The target was a response regulator from Alphaproteobacteria, possibly just one domain of it: MLRVICGHVQEDFRVPDDILISVIDDDESLCLAMVGLIRSFGYRASGHGSAEAFLRSGEMARARCIVTDIHMAGLNGLELKQLLDEQECHVPVIMMTARTEEALLMRARESGALCLLQKPFPADALIGWIDKALAT

The starting nanobody, numbered sequentially along the chain, was: QVQLVESGGGLVQAGGSLRLSCAASGSNLNIFGMGWYRQAPGKQREVVATSLRKSPPDYADSVKGRFTISRDNDKNTVDLQMNNLKPEDTADYYCRAIVFRGPGDVETYWGQGTQVTVSS

This is the structural model for those sequences.
């Protein structure tokens, strides 16, 4: 709380406005919808159609939270999490799936993902977990 | 470039066994993971088994207990031992490799496939 300094000084108001949430889903319409939702809550967000595209983007070094589908062609969400761990990237990962198999749910929990969201899920659930990821 | 060559497919009676092998070749192979996928006529390609370099193998439920994946890091090969084969295992089997040399250098490669036919 501050009020002392000249309120015209730009550095006093240089809040990090580059909190980036990376979204990975090969369903283009859903990916765009999630990016739009996350942006409507004041975050930066970017969408990627594959885990490979996300990795090539360099966002692994900049993102504050990663939201990824599990079931993707090529590198899937569980394989992505393993790769991030090997690279010592500890950015929180939120996983999404339309499937309900118990073995899949157990593997997601064992991966160290922050949470697993079953599709369809309410917008509040996604934003709530993103807020939780950023609080760490 | 990385090339994947599968071998070991063929015709086998139900209850029999086959061993598939896949060899990766090329320069700078930094392979993160290898795996086997299959595609039956009229169906989408599905995962059969995967082997990532720092975790236990993972299997599709339909093959657990019958199939075993193994890697030889010195030879850059991945094998799939398929036991107690069933007609529903009939498919083209594909090797996949994930090469990861850093965040900007990741690529997935596929083999040409090898046919497995299990007769009743």
């Amino acid at each position: 709380m501050l009020r002392v300094i000249c309120g015209h000084v730009q550095e006093d108001f240089r809040v990090p406005d580059d909190i980036l949430i990376s979204v990975i889903d090969d369903d283009e319409s859903l990916c765009l919808a999630m990016v739009g939702l996350i942006r409507s809550f004041g975050y930066r967000a970017s969408g990627h159609g594959s885990a490979e595209a996300f990795l090539r983007s360099g966002e692994m070094a900049r993102a504050r939270c990663i939201v990824t589908d599990i079931h993707m062609a090529g590198l899937n969400g569980l394989e992505l999490k393993q790769l991030l761990d090997e690279q010592e990237c500890h950015v929180p990962v939120i996983m999404m799936t339309a499937r309900t198999e118990e073995a899949l749910l157990m593997r997601a929990r064992e991966s160290g993902a922050l949470c697993l969201l079953q599709k369809p899920f309410p917008a509040d659930a996604l934003i709530g977990w993103i807020d939780k990821a950023l609080a760490t | 470039q990385v090339q994947l060559v599968e071998s070991g497919g063929g015709l086998v009676q139900a209850g029999g066994s086959l061993r598939l092998s896949c060899a990766a070749s090329g320069s700078n192979l930094n392979i993160f993971g290898m795996g086997w996928y299959r595609q039956a006529p009229g169906k989408q390609r599905e995962v059969v088994a995967t082997s990532l370099r720092k975790s236990p193998p993972d299997y599709a439920d339909s093959v657990k207990g019958r199939f075993t994946i193994s890697r030889d890091n010195d030879k850059n090969t991945v094998d799939l031992q398929m036991n107690n084969l069933k007609p529903e295992d009939t498919a083209d089997y594909y090797c996949r490799a994930i090469v990861f040399r850093g965040p900007g250098d990741v690529e997935t490669y596929w083999g040409q496939g090898t046919q497995v036919t299990v007769s009743s």

All structures, and all verdicts on whether binding rose, fell or held steady, came from computation rather than measurement.

The first trial made the replacements F32I in CDR1 and S55N in CDR2. The predicted effect was strongly negative against the reference (the best design so far, here the starting one). Binder F32 had rested against target Q82, L83 and E86, while S55 only grazed Q82. The variant could not be placed reliably, and either replacement could have been responsible.

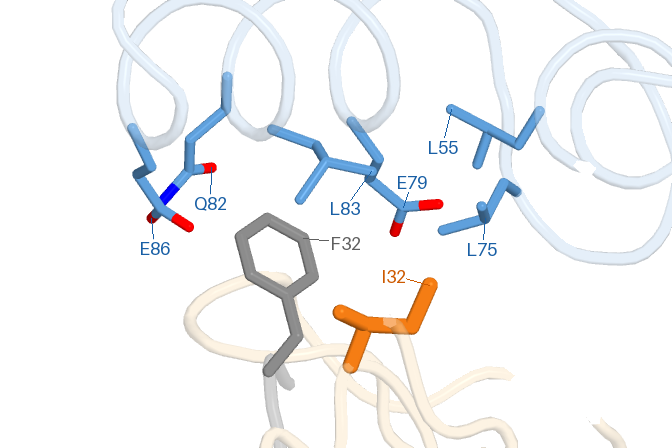
F32I near target Q82, L83 and E86, with the old side chain gray, the new one orange and target residues blue. Only one of the repeated predictions is pictured each time, with dashes for its possible hydrogen bonds; the text goes by what most predictions agree on, which may be fewer bonds.

Trial 2 paired N28I in CDR1 with K54R in CDR2, and its predicted effect was also very negative. Binder N28 had no lasting target contact, whereas K54 lay against target E86. Arginine kept the positive charge, yet no dependable complex emerged, and the two replacements could not be judged separately.

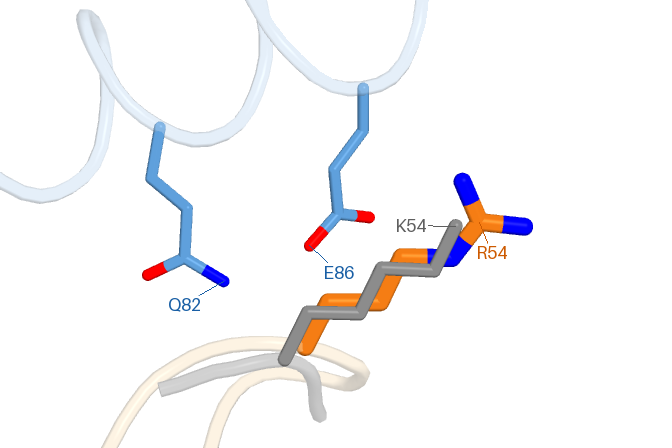
K54R beside target Q82 and E86.

K54G, in trial 3, had a positive predicted effect and became the reference. The lysine's contact with target E86 gave way to a hydrogen bond from the glycine backbone to Q82. Binder S55 settled against Q82 and I98 against E79, although CDR3 lost polar contacts with target R56 and E52. Removing the side chain may have let CDR2 sit closer to the helix carrying Q82.

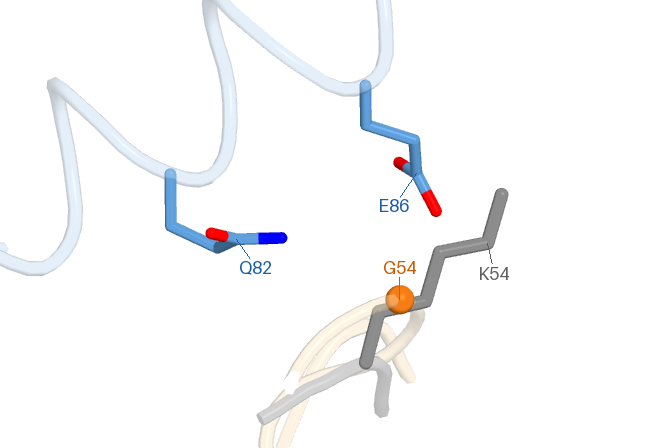
K54G with target Q82 and E86.

Trial 4 tried G54F, with a sharply negative predicted effect. Where glycine had hydrogen-bonded to target Q82, phenylalanine left no trustworthy binding arrangement. A rigid ring perhaps crowded the loop.

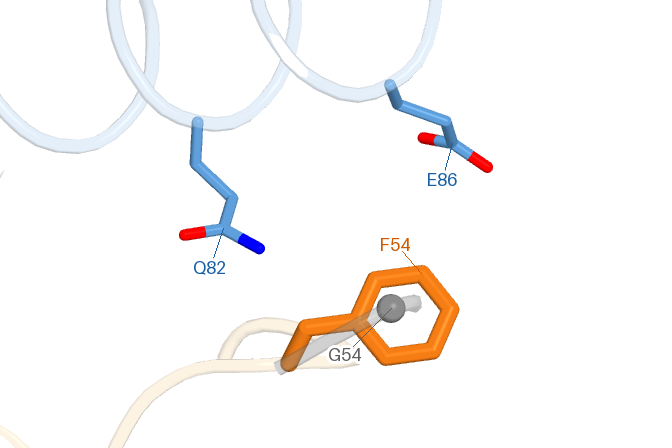
G54F next to target Q82 and E86.

For S55A in trial 5, the predicted effect was positive, and the replacement was kept. Alanine leaned on target Q82 as serine had, while the bond from binder G54 to Q82 dropped out. The contacts did not explain the gain, though a methyl group is easier to bury than an unpaired hydroxyl.

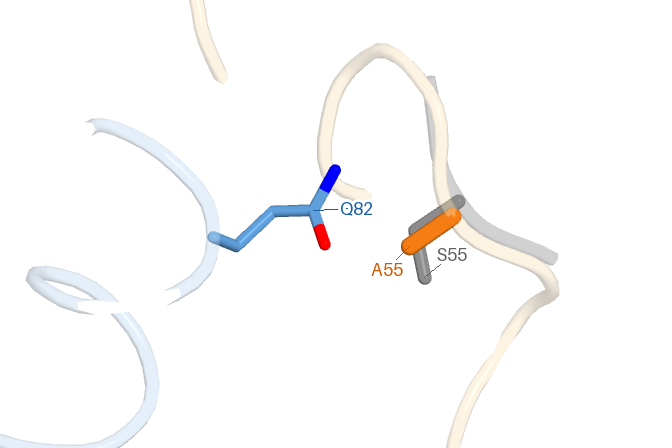
S55A against target Q82.

Trial 6 introduced G54D, and the prediction was heavily negative. Glycine had been only skimming target Q82 and E86, and the aspartate variant had no credible modelled complex. Repulsion from E86 or the loss of glycine's backbone freedom could have contributed.

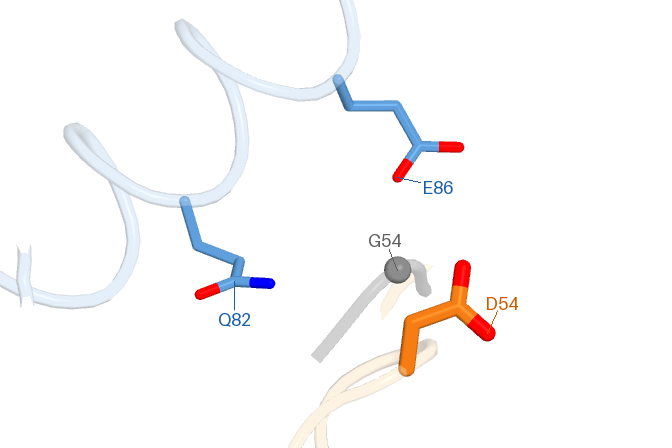
G54D near target Q82 and E86.

L52I followed in trial 7, with a large negative predicted effect. Both side chains met target E79 and Q82. CDR3 regained its polar contacts with target R56 and E52, but binder I98 left E79, and the backbone bond between binder Y59 and target R107 disappeared. Isoleucine branches closer to the backbone, which may have altered how the nanobody sat.

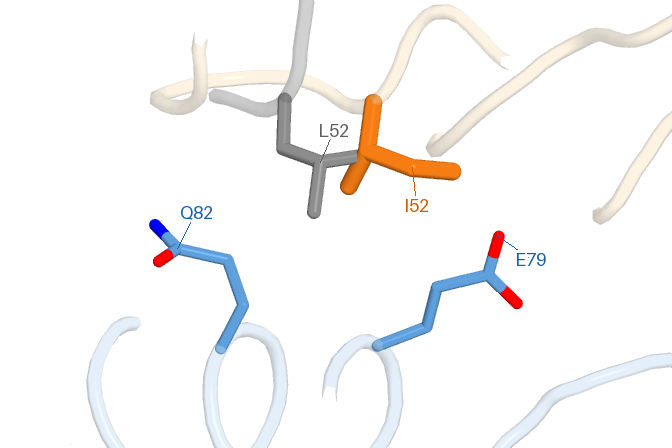
L52I against target E79 and Q82.

Trial 8, Y59N in CDR2, was neutral in prediction and was not kept. The backbone hydrogen bond to target R107 survived, and binder D58 added close contact with that arginine. A bond made through the backbone presumably did not need the tyrosine ring.

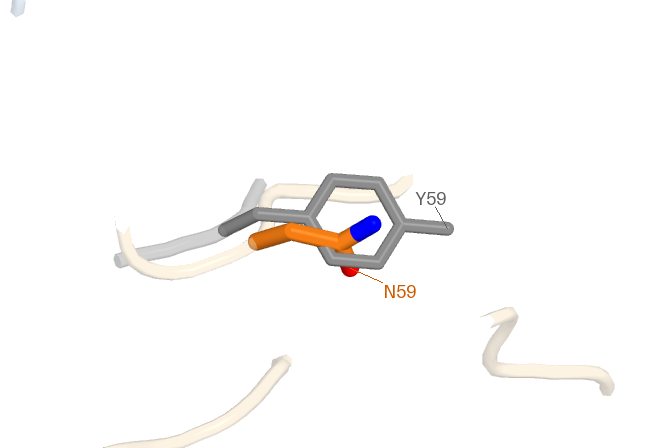
Y59N, with no target residue near enough to be drawn.

With F32P in trial 9, the predicted effect was severely negative. The phenylalanine had covered target Q82, L83 and E86, and the proline variant could not be positioned with any certainty. Both variants lacking this ring had now fared badly, suggesting that it mattered, although proline could also have distorted CDR1.

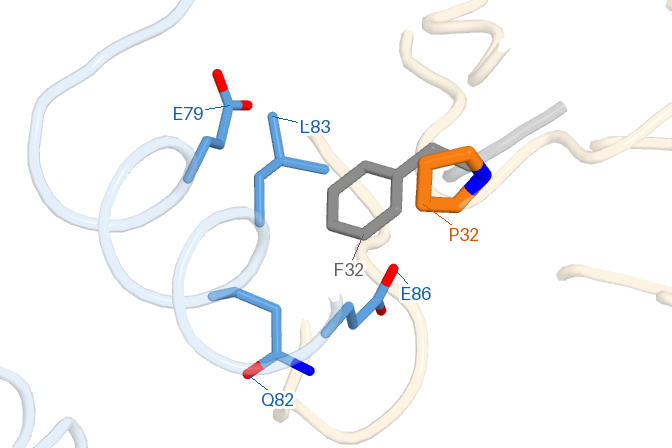
F32P facing target Q82, L83 and E86.

Trial 10 combined R101L and T108V in CDR3. The predicted effect was positive, and both entered the reference. Position 101 had no stable target contact before or after. Threonine 108 had brushed target E52, G74 and L75, whereas valine nestled against G74, and binder G104 gained a backbone-to-backbone hydrogen bond with target R56. A nonpolar side chain may have suited the G74 loop, but neither replacement was tested alone.

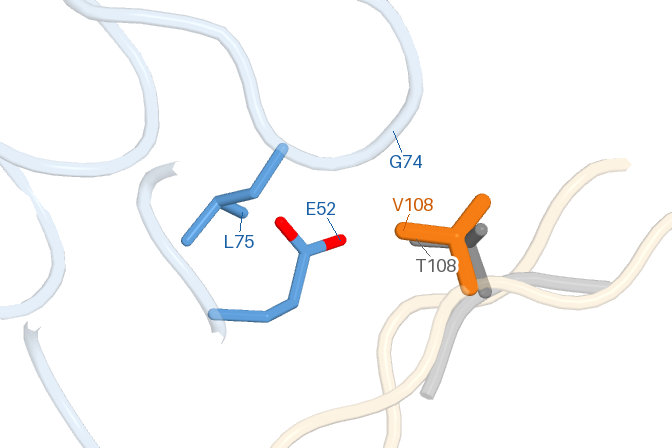
T108V near target E52, G74 and L75.

G54Y, in trial 11, gave a strongly negative predicted effect. In the current reference, G54 was again hydrogen-bonded to target Q82, whereas tyrosine lay against E86. Binder R53 traded its backbone bond to Q82 and its snug fit against E86 for a salt bridge with E86, and A55 came away from Q82. The ring seemed to prop CDR2 off the helix.

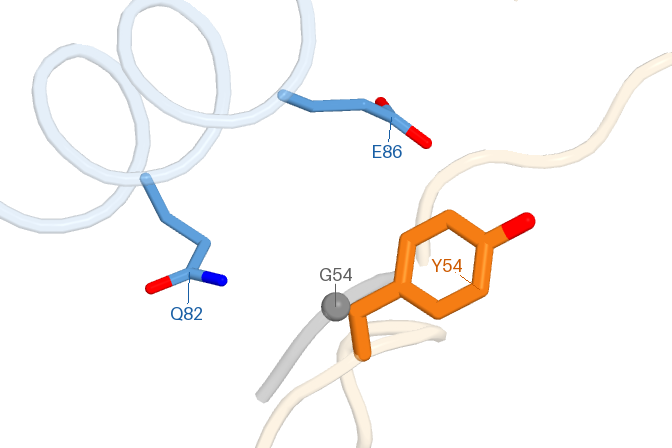
G54Y beside target Q82 and E86.

Trial 12 made L52G and G104A together, and the predicted effect was deeply negative. Glycine 52 lost the leucine's contacts with target E79 and Q82, while alanine 104 touched target M60 instead of bonding to the R56 backbone. The nanobody shifted, bringing its F32 against target L75 and E79 and breaking further CDR2 contacts with Q82, E86 and R107. Either the missing leucine or a stiffer CDR3 could have caused this.

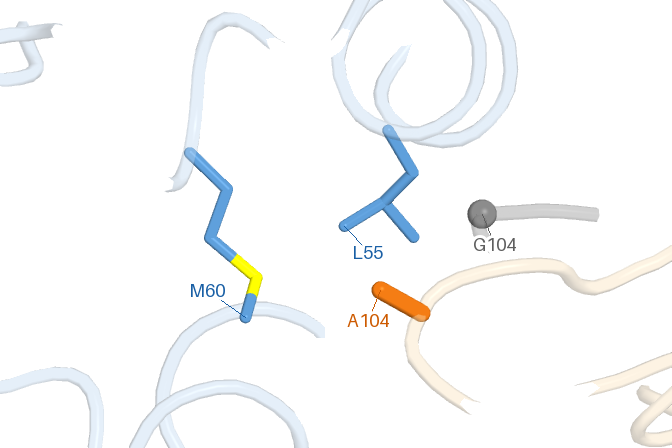
G104A near target L55 and M60.

The CDR3 pair R96L and D105Q, in trial 13, had a very negative predicted effect. Binder R96 had formed a salt bridge with target E79 and a hydrogen bond to the G74 backbone, and D105 had paired with target R56. The uncharged replacements only grazed target E52 and Q87, respectively. The nanobody moved, and its D58 lost the salt bridge to target R107. Lost charge pairing was a plausible cause, though neither replacement could be singled out.

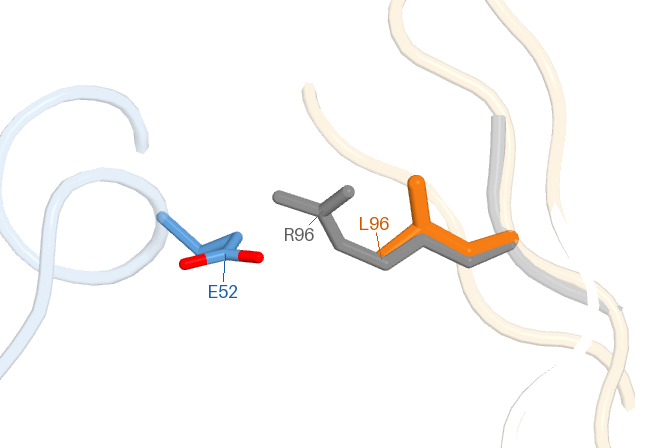
R96L near target E52, with the old binder laid onto the new pose.

Trial 14 joined R53Y in CDR2 with V108I, for a negative predicted effect. Tyrosine kept the arginine's backbone bond to target Q82 and its contact with E86, and isoleucine stayed against target G74. The contacts therefore offered no explanation.

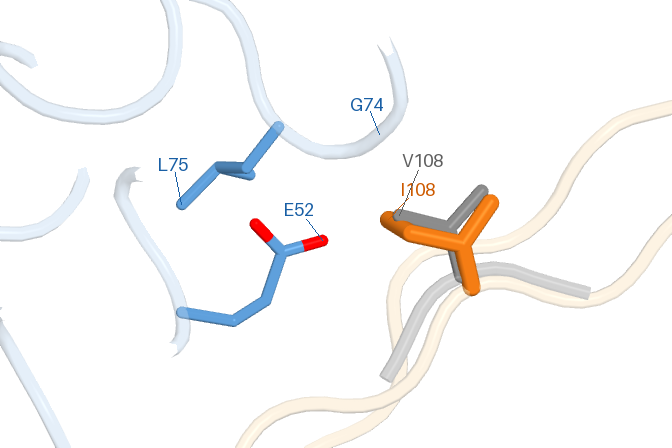
V108I, from the paired replacement, near target E52, G74 and L75.

In trial 15, V108I alone left predicted binding essentially unchanged and was not adopted. Isoleucine met target G74 just as valine did. This pointed to R53Y as the likely cost in the previous trial, perhaps because it removed a positive charge beside target E86.

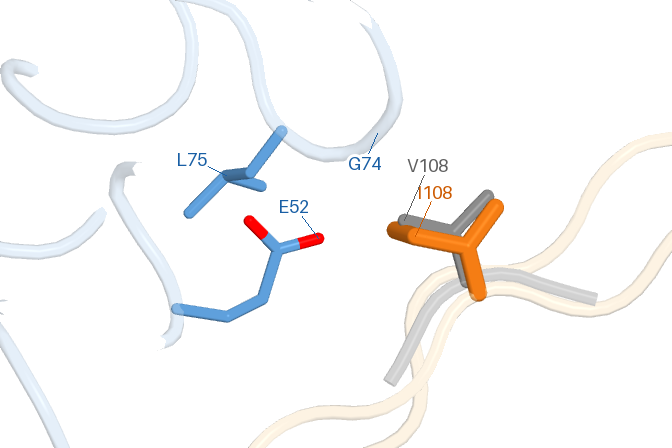
V108I on its own, near target E52, G74 and L75.

R96K, in trial 16, had a neutral predicted effect, so the reference stood. Lysine preserved both the salt bridge with target E79 and the bond to the G74 backbone, suggesting that either long, positive side chain could serve. New contacts from binder Y37, Q44 and V108 to target E79, R99 and L75, respectively, brought no evident benefit.

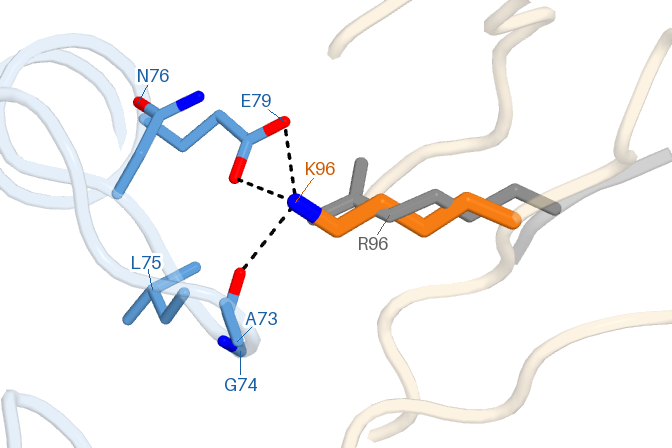
R96K near target G74, L75 and E79.

Trial 17 made I98K in CDR3, and the predicted effect was strongly negative. Isoleucine had sat against target L75 and E79, and with lysine no reliable complex was found. Despite the nearby glutamate, a charge was probably hard to accommodate against L75 and close to binder R96.

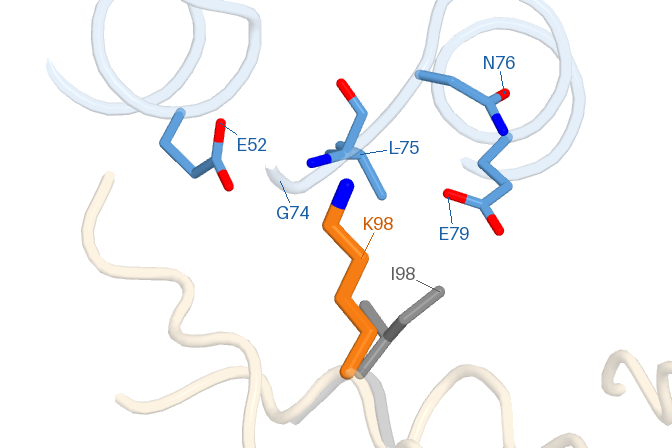
I98K near target L75 and E79, with the variant laid onto the earlier design's pose.

The best design overall came from trial 10 and carried K54G, S55A, R101L and T108V. It had a confidently modelled interface and a large predicted gain over the start: QVQLVESGGGLVQAGGSLRLSCAASGSNLNIFGMGWYRQAPGKQREVVATSLRGAPPDYADSVKGRFTISRDNDKNTVDLQMNNLKPEDTADYYCRAIVFLGPGDVEVYWGQGTQVTVSS

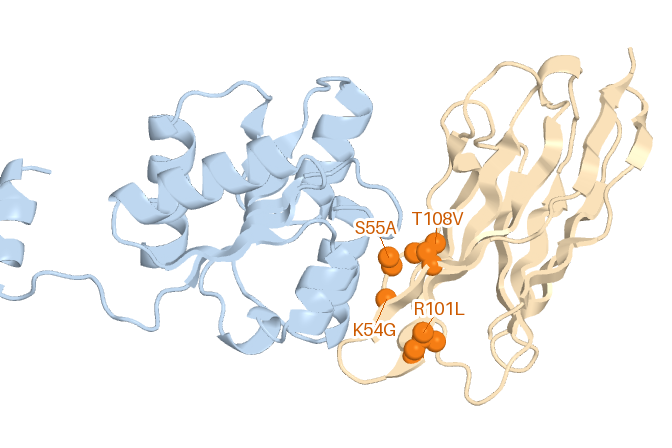
The final complex, with the target pale blue, the binder pale orange and side chains that differ from the start as orange spheres.

Along the target helix from E79 to Q87, the predictions favored phenylalanine at binder position 32, leucine at 52 and probably arginine at 53, followed by glycine and alanine at 54 and 55, close to target Q82. Around target G74, L75 and E79, they favored arginine or lysine at binder 96, hydrophobic isoleucine at 98, and valine or isoleucine at 108.

Binder D58 and D105 supplied negative charges for target R107 and R56, while F100 covered target L83 and Q87 and V106 met L55, though none of these was varied alone. The predictions argued against rings or aspartate at binder 54, proline at 32, isoleucine at 52 and lysine at 98. They also cautioned against chasing individual polar contacts, since some variants gained new ones and still came out far behind.